The target was an SCP2 domain-containing protein from leotiomyceta, possibly just one domain of it.

Target sequence: MSLRVVARDAQDDFMPPSSDAEAFASSEAFEAIDAALSSSESERKAAVDQGKAVFAFKLKNDQGQEEAWHIDLKETGKVGRGEAPTGKKADVTLSLSDENFGKLVTGKTKAQSLFMSGKLKIKGNIMKATKMEPILAKAKAQAKL

Starting minibinder sequence: SENEEEVAFRAALVDNAEPEYAVDAIREAIEVIENMPPSSPRERRRYRRVLRRLRRKLRRYLQ

Computed backbone of the complex, before any changes:
């Protein structure tokens, strides 16, 4: 659970950390992506064939806290925490705000717009950035985000 | 056009590519842009200019 000072919603005095009240909204998106990739071997394989890379995401929330996630679309088709799977390296690292990641996943913005405005920083195999949006869109459709 | 925007984006990505990935980035951009239908003679000239620049850059890396 990221920083949450006071629980103020209609529930009890606090909010469960496993729901849509996360301090990082992107955590739910990454879990949904993993669930979508796990739902079928053919979809997992298709995503690996399309991505052909280990994608790392470095996110910063409005409190200045940072978290990292990775999506291994080179071998396993799995999502995990951290900048890379154990024993591997990310092929491309995308750094952006947690809020902008959510907009990217839901299709409310484009990687091009974020990159050209300096809100998305890309390190490594930079051309892989063009492969990410179709993959995220597939997970969005599966998770009904 | 959406094609013109994508061409610009891919060119910008190539310009920001780290040396380790530059050849692969240039080759991918060339392939995509070569198959991009221009919607006007002006767009066609622009795509050809971008391709010429990318091909020159690729040749430098391969020397």

Every structure and binding outcome here came from prediction, and none was measured.

## Candidate 1: Y21S

Introducing Y21S was predicted to lower binding. Tyr21, in the binder's second helix, had rested against the target's loop residues Gly124 and Asn125. With serine there, the binder could not be placed reliably, so there were no new contacts to inspect. Serine keeps a hydroxyl but probably lacked the reach and surface to cover this loop. The starting design remained the parent sequence.

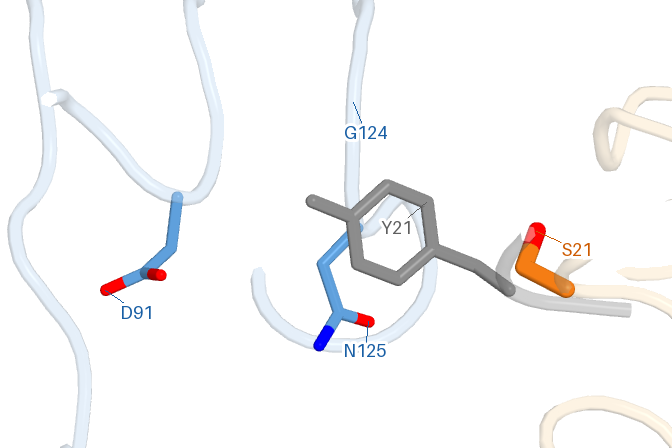
Y21S near target Asp91, Gly124 and Asn125, with the old side chain gray, the new one orange and target residues blue. Only one of the repeated predictions is pictured each time, with dashes for its possible hydrogen bonds; the text counts only contacts that most of the models share.

## Candidate 2: F9S

F9S seemed to hurt predicted binding. Phe9, in the binder's first helix, had lain against Gln112 and Phe115 on a target helix, and the serine variant had no well-defined bound position. A small polar side chain presumably could not replace the nonpolar surface that the ring had buried.

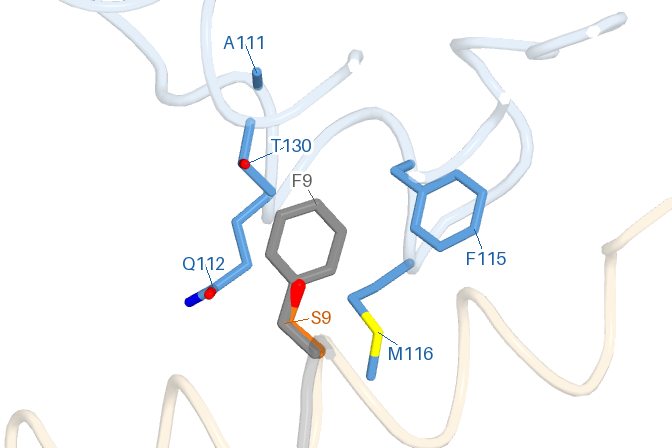
F9S, with target residues including Gln112, Phe115 and Met116.

## Candidate 3: E6T/Y21L

What E6T/Y21L produced was much weaker predicted binding. The binder's Glu6, in the first helix, had only grazed target Gln112, whereas its Tyr21 had covered target Gly124 and Asn125. No dependable complex emerged. Trading a flat ring for branched leucine may have spoiled the fit, and threonine is a poorer helix former than glutamate, but their effects could not be separated.

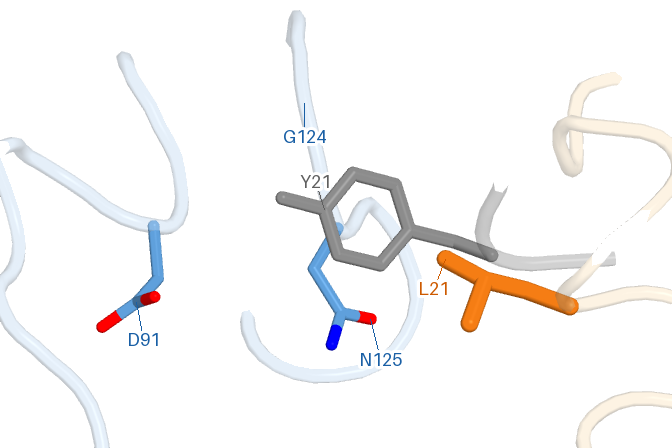
The Y21L mutation beside target Asp91, Gly124 and Asn125.

## Candidate 4: A17W

Introducing A17W lowered predicted binding sharply. Ala17 sat in the loop between the binder's first two helices, just brushing target Ile126, and with tryptophan the binder's placement became uncertain. A light contact need not mean spare room, and the bulky indole may simply not have fitted.

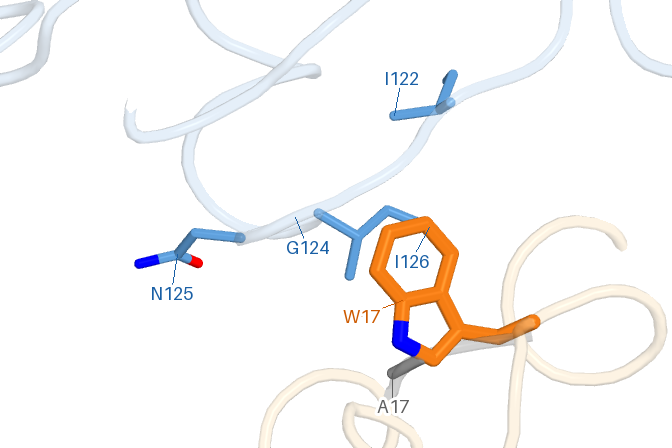
A17W with target Ile122, Gly124, Asn125 and Ile126.

## Candidate 5: E5G

E5G appeared to help binding in the prediction. Position 5, in the binder's first helix, made only marginal contact with target Gln112 both before and after. Further along, however, binder Ala12 gained a contact with target Met116. Removing the glutamate side chain may have let the helix settle differently, even though glycine usually destabilizes helices. This candidate became the parent sequence.

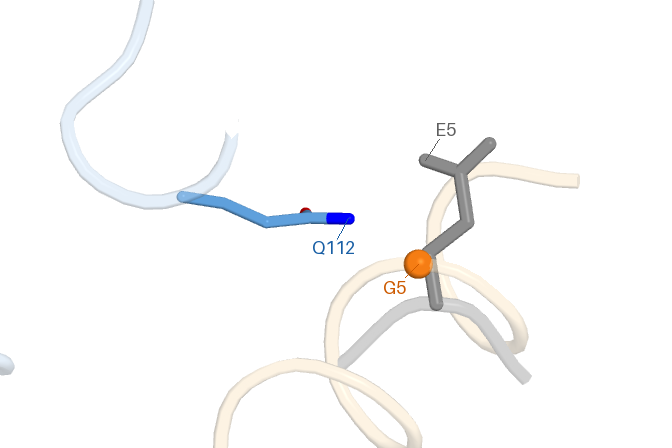
E5G beside target Gln112.

## Candidate 6: E6K

E6K yielded essentially unaltered predicted binding. Lysine, like glutamate before it, only skimmed target Gln112 from the binder's first helix. Tolerance of a full charge reversal suggested that this side chain contributed little to the interface. The parent sequence still carried E5G alone.

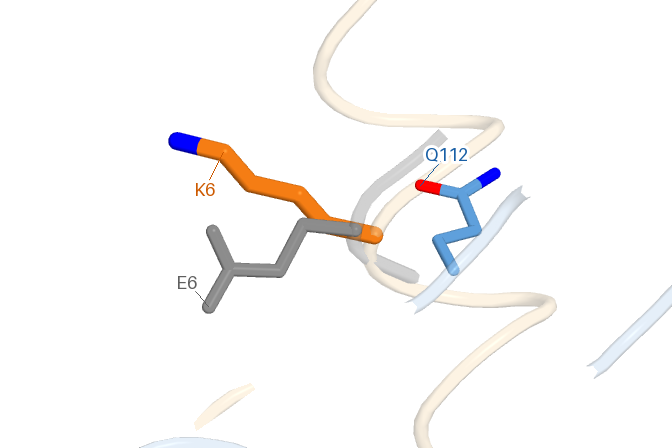
E6K beside target Gln112.

## Candidate 7: F9V/E18R

Introducing F9V/E18R was predicted to lower binding greatly. In the parent sequence, binder Phe9 nestled against target Ala111, Gln112 and Phe115, while Glu18 in the binder's loop hydrogen-bonded to the backbone of target Gly124. The variant found no convincing position. Valine offers less surface than phenylalanine, and arginine cannot accept a hydrogen bond as a carboxylate does, so either mutation or both could have been responsible.

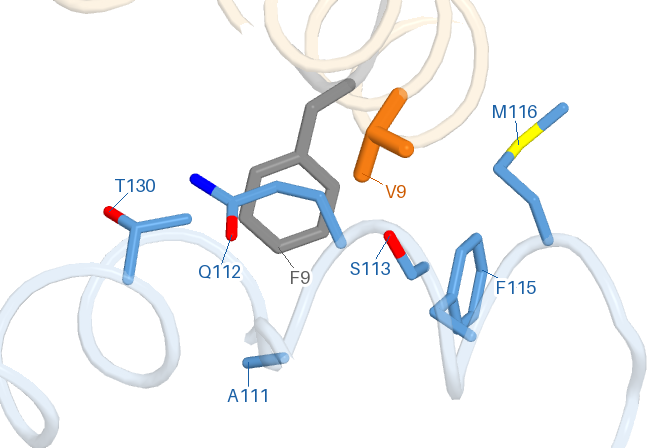
The F9V mutation, with target residues including Ala111, Gln112 and Phe115.

## Candidate 8: F9L/L13K

F9L/L13K seemed to hurt modelled binding badly. Leu13, one turn from Phe9 along the binder's first helix, had fitted among target Phe115, Ile126 and Met127. The new complex was too uncertain to read. Burying a charged lysine among those hydrophobic side chains would probably be costly, although losing the ring that met target Ala111, Gln112 and Phe115 may also have mattered.

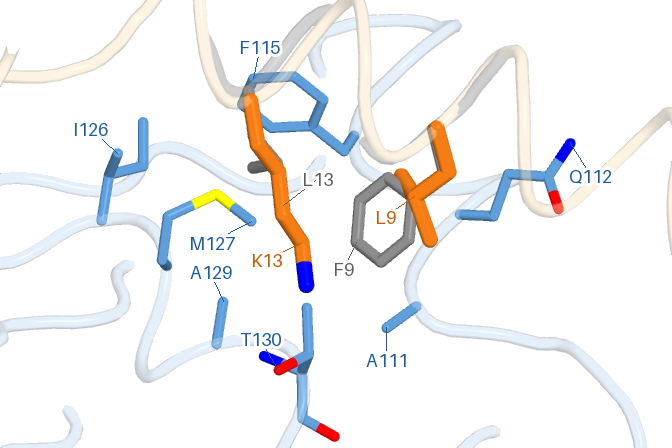
F9L/L13K laid onto the parent sequence's pose, with target residues including Gln112, Phe115, Ile126 and Met127.

## Candidate 9: Y21N

What Y21N produced was weaker computed binding. The binder's new Asn21 hydrogen-bonded to the backbone of target Gly124, but the ring's packing against Gly124 and Asn125 was gone, and binder Ala12 lost touch with target Met116. The polar bond apparently did not repay that lost packing, perhaps because an exposed backbone can already bond to water.

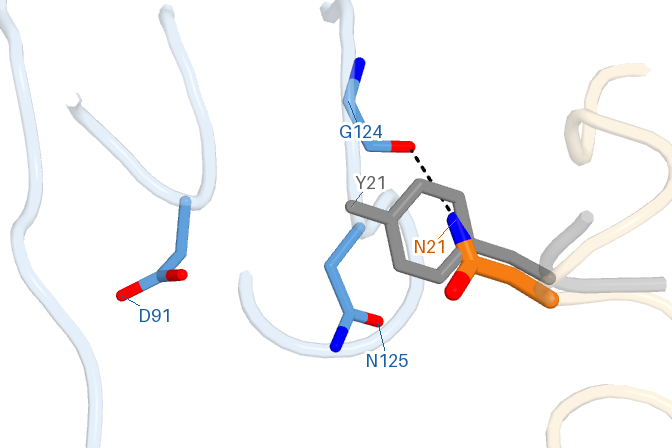
Y21N near target Asp91, Gly124 and Asn125.

## Candidate 10: F9S/L13V

Introducing F9S/L13V caused a large fall in predicted binding. Both first-helix residues had touched target Phe115, with binder Phe9 also reaching Ala111 and Gln112, and binder Leu13 reaching Ile126 and Met127. Shrinking both left no trustworthy bound arrangement. F9S had already been unfavorable in the starting design, and the shorter valine may have added to the damage, though it was never tried alone.

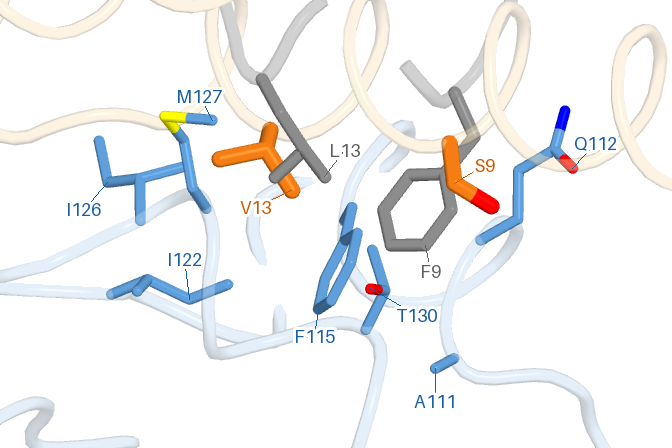
F9S/L13V, with target residues including Gln112, Phe115, Ile126 and Met127.

## Candidate 11: A12S

A12S appeared to hurt predicted binding. Ala12, in the binder's first helix, had tucked against target Phe115 and Met116, and serine kept only the Phe115 contact. The hydrogen bond from binder Glu18 to target Gly124 also disappeared. A hydroxyl probably suited this nonpolar spot less well than a plain methyl group.

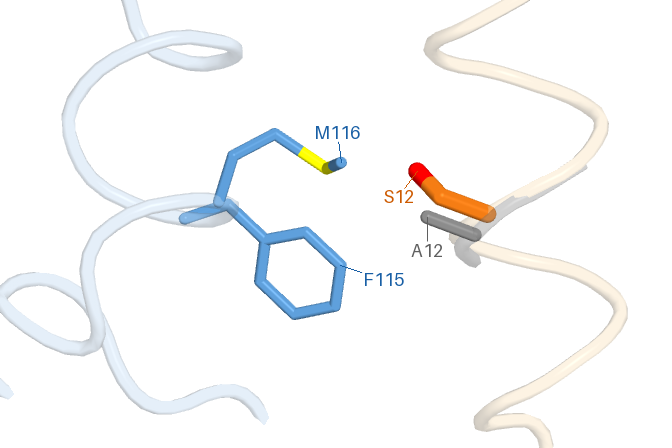
A12S beside target Phe115 and Met116.

## Candidate 12: G5Y

G5Y resulted in weaker predicted binding. Where the binder's glycine had scarcely met target Gln112, tyrosine pressed against Gln112 and Met116 and hydrogen-bonded to the target backbone at Gln112 and Ser113, as well as to the Ser113 side chain. Binder Glu6 also gained a hydrogen bond to Gln112, while binder Phe9 lost target Ala111. These contacts did not readily explain the outcome, although the tyrosine may have nudged the first helix out of a better position.

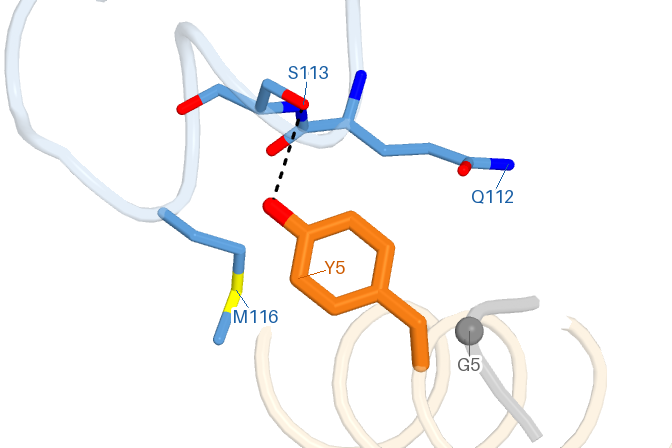
G5Y with target Gln112, Ser113 and Met116.

## Candidate 13: E28W

Introducing E28W was predicted to leave binding about the same. Glu28, in the binder's second helix, had leaned on target Met127, and tryptophan reached both Met127 and Thr130. Binder Asp24 gained contact with Met127 while binder Leu13 lost it, so gains and losses may have cancelled. The mutation was not carried forward.

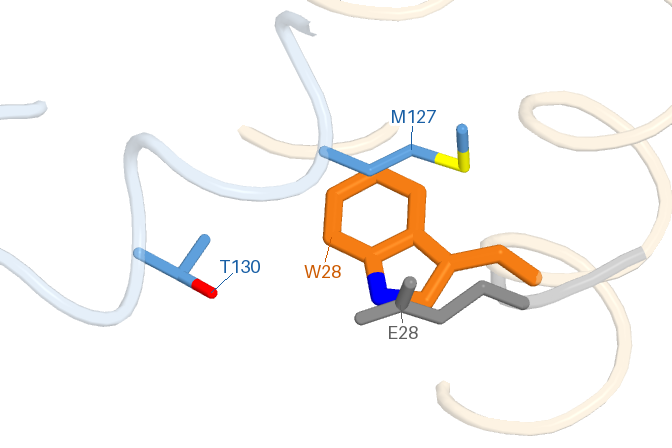
E28W beside target Met127 and Thr130.

## Candidate 14: E18Q/Y21F

E18Q/Y21F seemed to hurt computed binding. In the binder, Gln18 made no lasting target contact where glutamate had bonded to the Gly124 backbone, and Phe21 kept target Asn125 but not Gly124. Binder Glu28 also parted from target Met127. Two conservative mutations had together released Gly124, a plausible cause of the decline, but neither could be singled out.

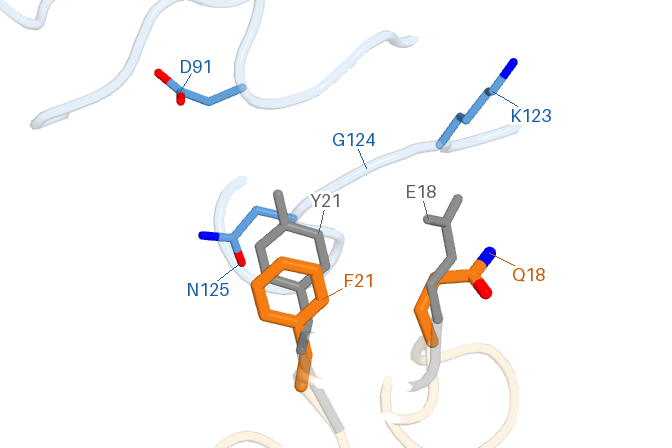
E18Q/Y21F with target Asp91, Lys123, Gly124 and Asn125.

## Candidate 15: Y21Q

What Y21Q produced was weaker binding in the prediction. In place of tyrosine's packing, the binder's Gln21 made only glancing contact with target Gly124, Asn125 and Ile126, and its Glu18 lost the bond to Gly124. Serine, asparagine and glutamine had now each fallen short here, suggesting that polarity could not substitute for tyrosine's broad, rigid shape.

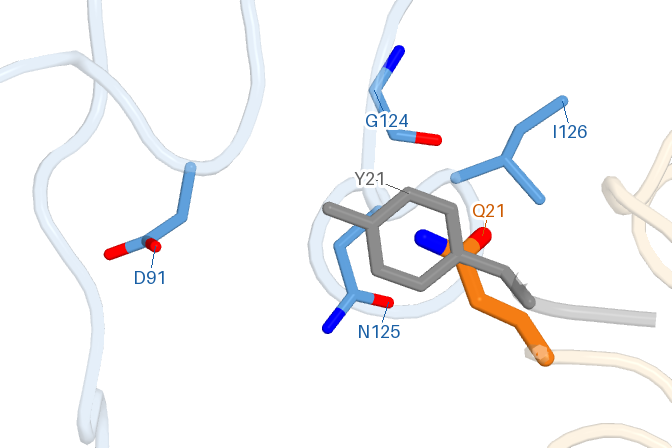
Y21Q near target Asp91, Gly124, Asn125 and Ile126.

## Candidate 16: A17L

Introducing A17L lowered modelled binding steeply. Alanine in the binder's loop had lightly touched target Ile126, and leucine, like tryptophan earlier, left the complex poorly defined. With aliphatic and aromatic replacements both faring badly, limited room seemed a likely explanation, though an altered loop shape was also possible.

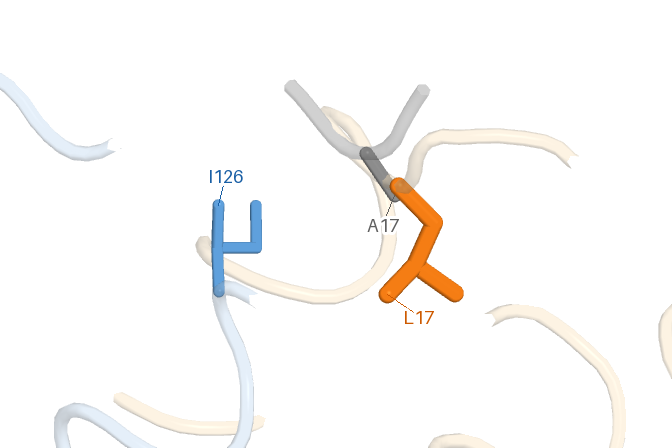
A17L beside target Ile126.

## Candidate 17: E6K/F9Y

E6K/F9Y appeared to help predicted binding. In the binder's first helix, Lys6 stayed at the fringe of target Gln112, while Tyr9 kept the ring contacts with target Gln112 and Phe115 but not Ala111. Because E6K alone had been neutral in the same parent sequence, the gain probably came from F9Y, by itself or in combination. Tyrosine preserves the aromatic ring and adds a hydroxyl, but the contacts did not show why that helped. Both mutations joined E5G in the parent sequence.

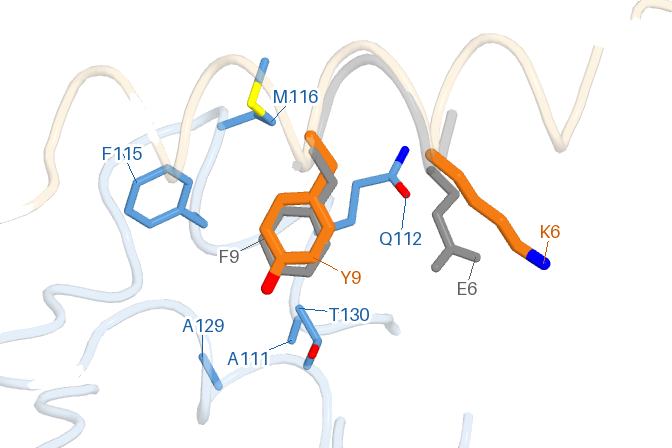
E6K/F9Y, with target residues including Ala111, Gln112, Phe115 and Met116.

## Candidate 18: R10Y

What R10Y produced was much tighter predicted binding. Arg10, in the binder's first helix, had contacted target Thr130, whereas tyrosine lay against both Thr130 and Met127. Binder Glu28 also regained a salt bridge with target Lys131 that had been present in the starting design. An uncharged ring probably covered the methionine better than flexible arginine could, and removing a positive charge may have favored the nearby ion pair. The mutation was kept.

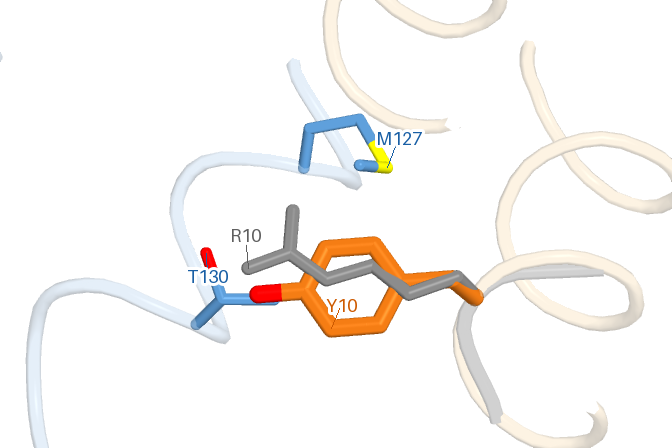
R10Y beside target Met127 and Thr130.

## The resulting design

The best design overall was candidate 18, which carried E5G/E6K/F9Y/R10Y. It was predicted to bind far better than the starting design, and its interface was modelled with confidence.

Final sequence: SENEGKVAYYAALVDNAEPEYAVDAIREAIEVIENMPPSSPRERRRYRRVLRRLRRKLRRYLQ

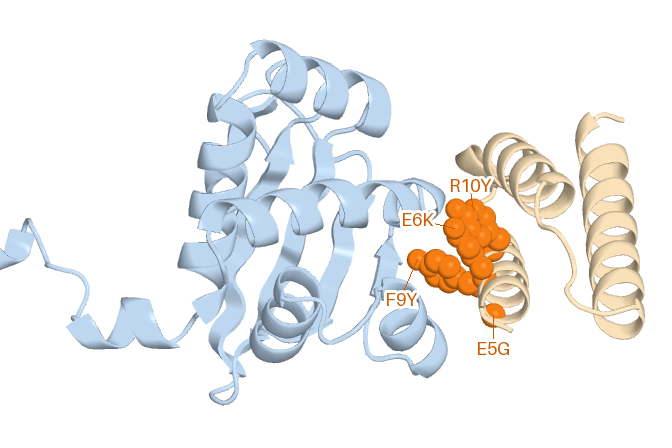
The whole final complex, with the target pale blue, the binder pale orange and side chains that differ from the start as orange spheres.

## What this target wants from a binder

The predictions favored a first helix that covered the target's hydrophobic surface with aromatic and nonpolar side chains. In the final design, binder Tyr9 met target Gln112, Phe115 and Met116, while binder Tyr10 met Met127 and Thr130. Beside them, the binder's Leu13 spanned target Phe115, Ile126 and Met127, its Ala12 touched Met116, and its Asn16 lay against Phe115.

At the target's Gly124 and Asn125 loop, the preferred binder residues were Tyr21 for packing and Glu18 for a backbone hydrogen bond. The binder's Ala25 and Glu28 added contact with target Met127, and the acidic Glu28 paired with target Lys131, although tryptophan had been tolerated there in an earlier parent sequence. The case for binder Leu13 and Glu18 was less direct, since each was changed only alongside another residue, and Asn16 and Ala25 were never varied.

The predictions also favored keeping some binder positions small, with glycine at 5 and alanine at 12 and 17, while position 6 accepted either charge. They went against bulk at 17, a hydroxyl at 12, and every candidate that removed the ring at 9 or replaced Leu13 or Tyr21. New hydrogen bonds did not improve predicted binding when they came at the expense of existing packing.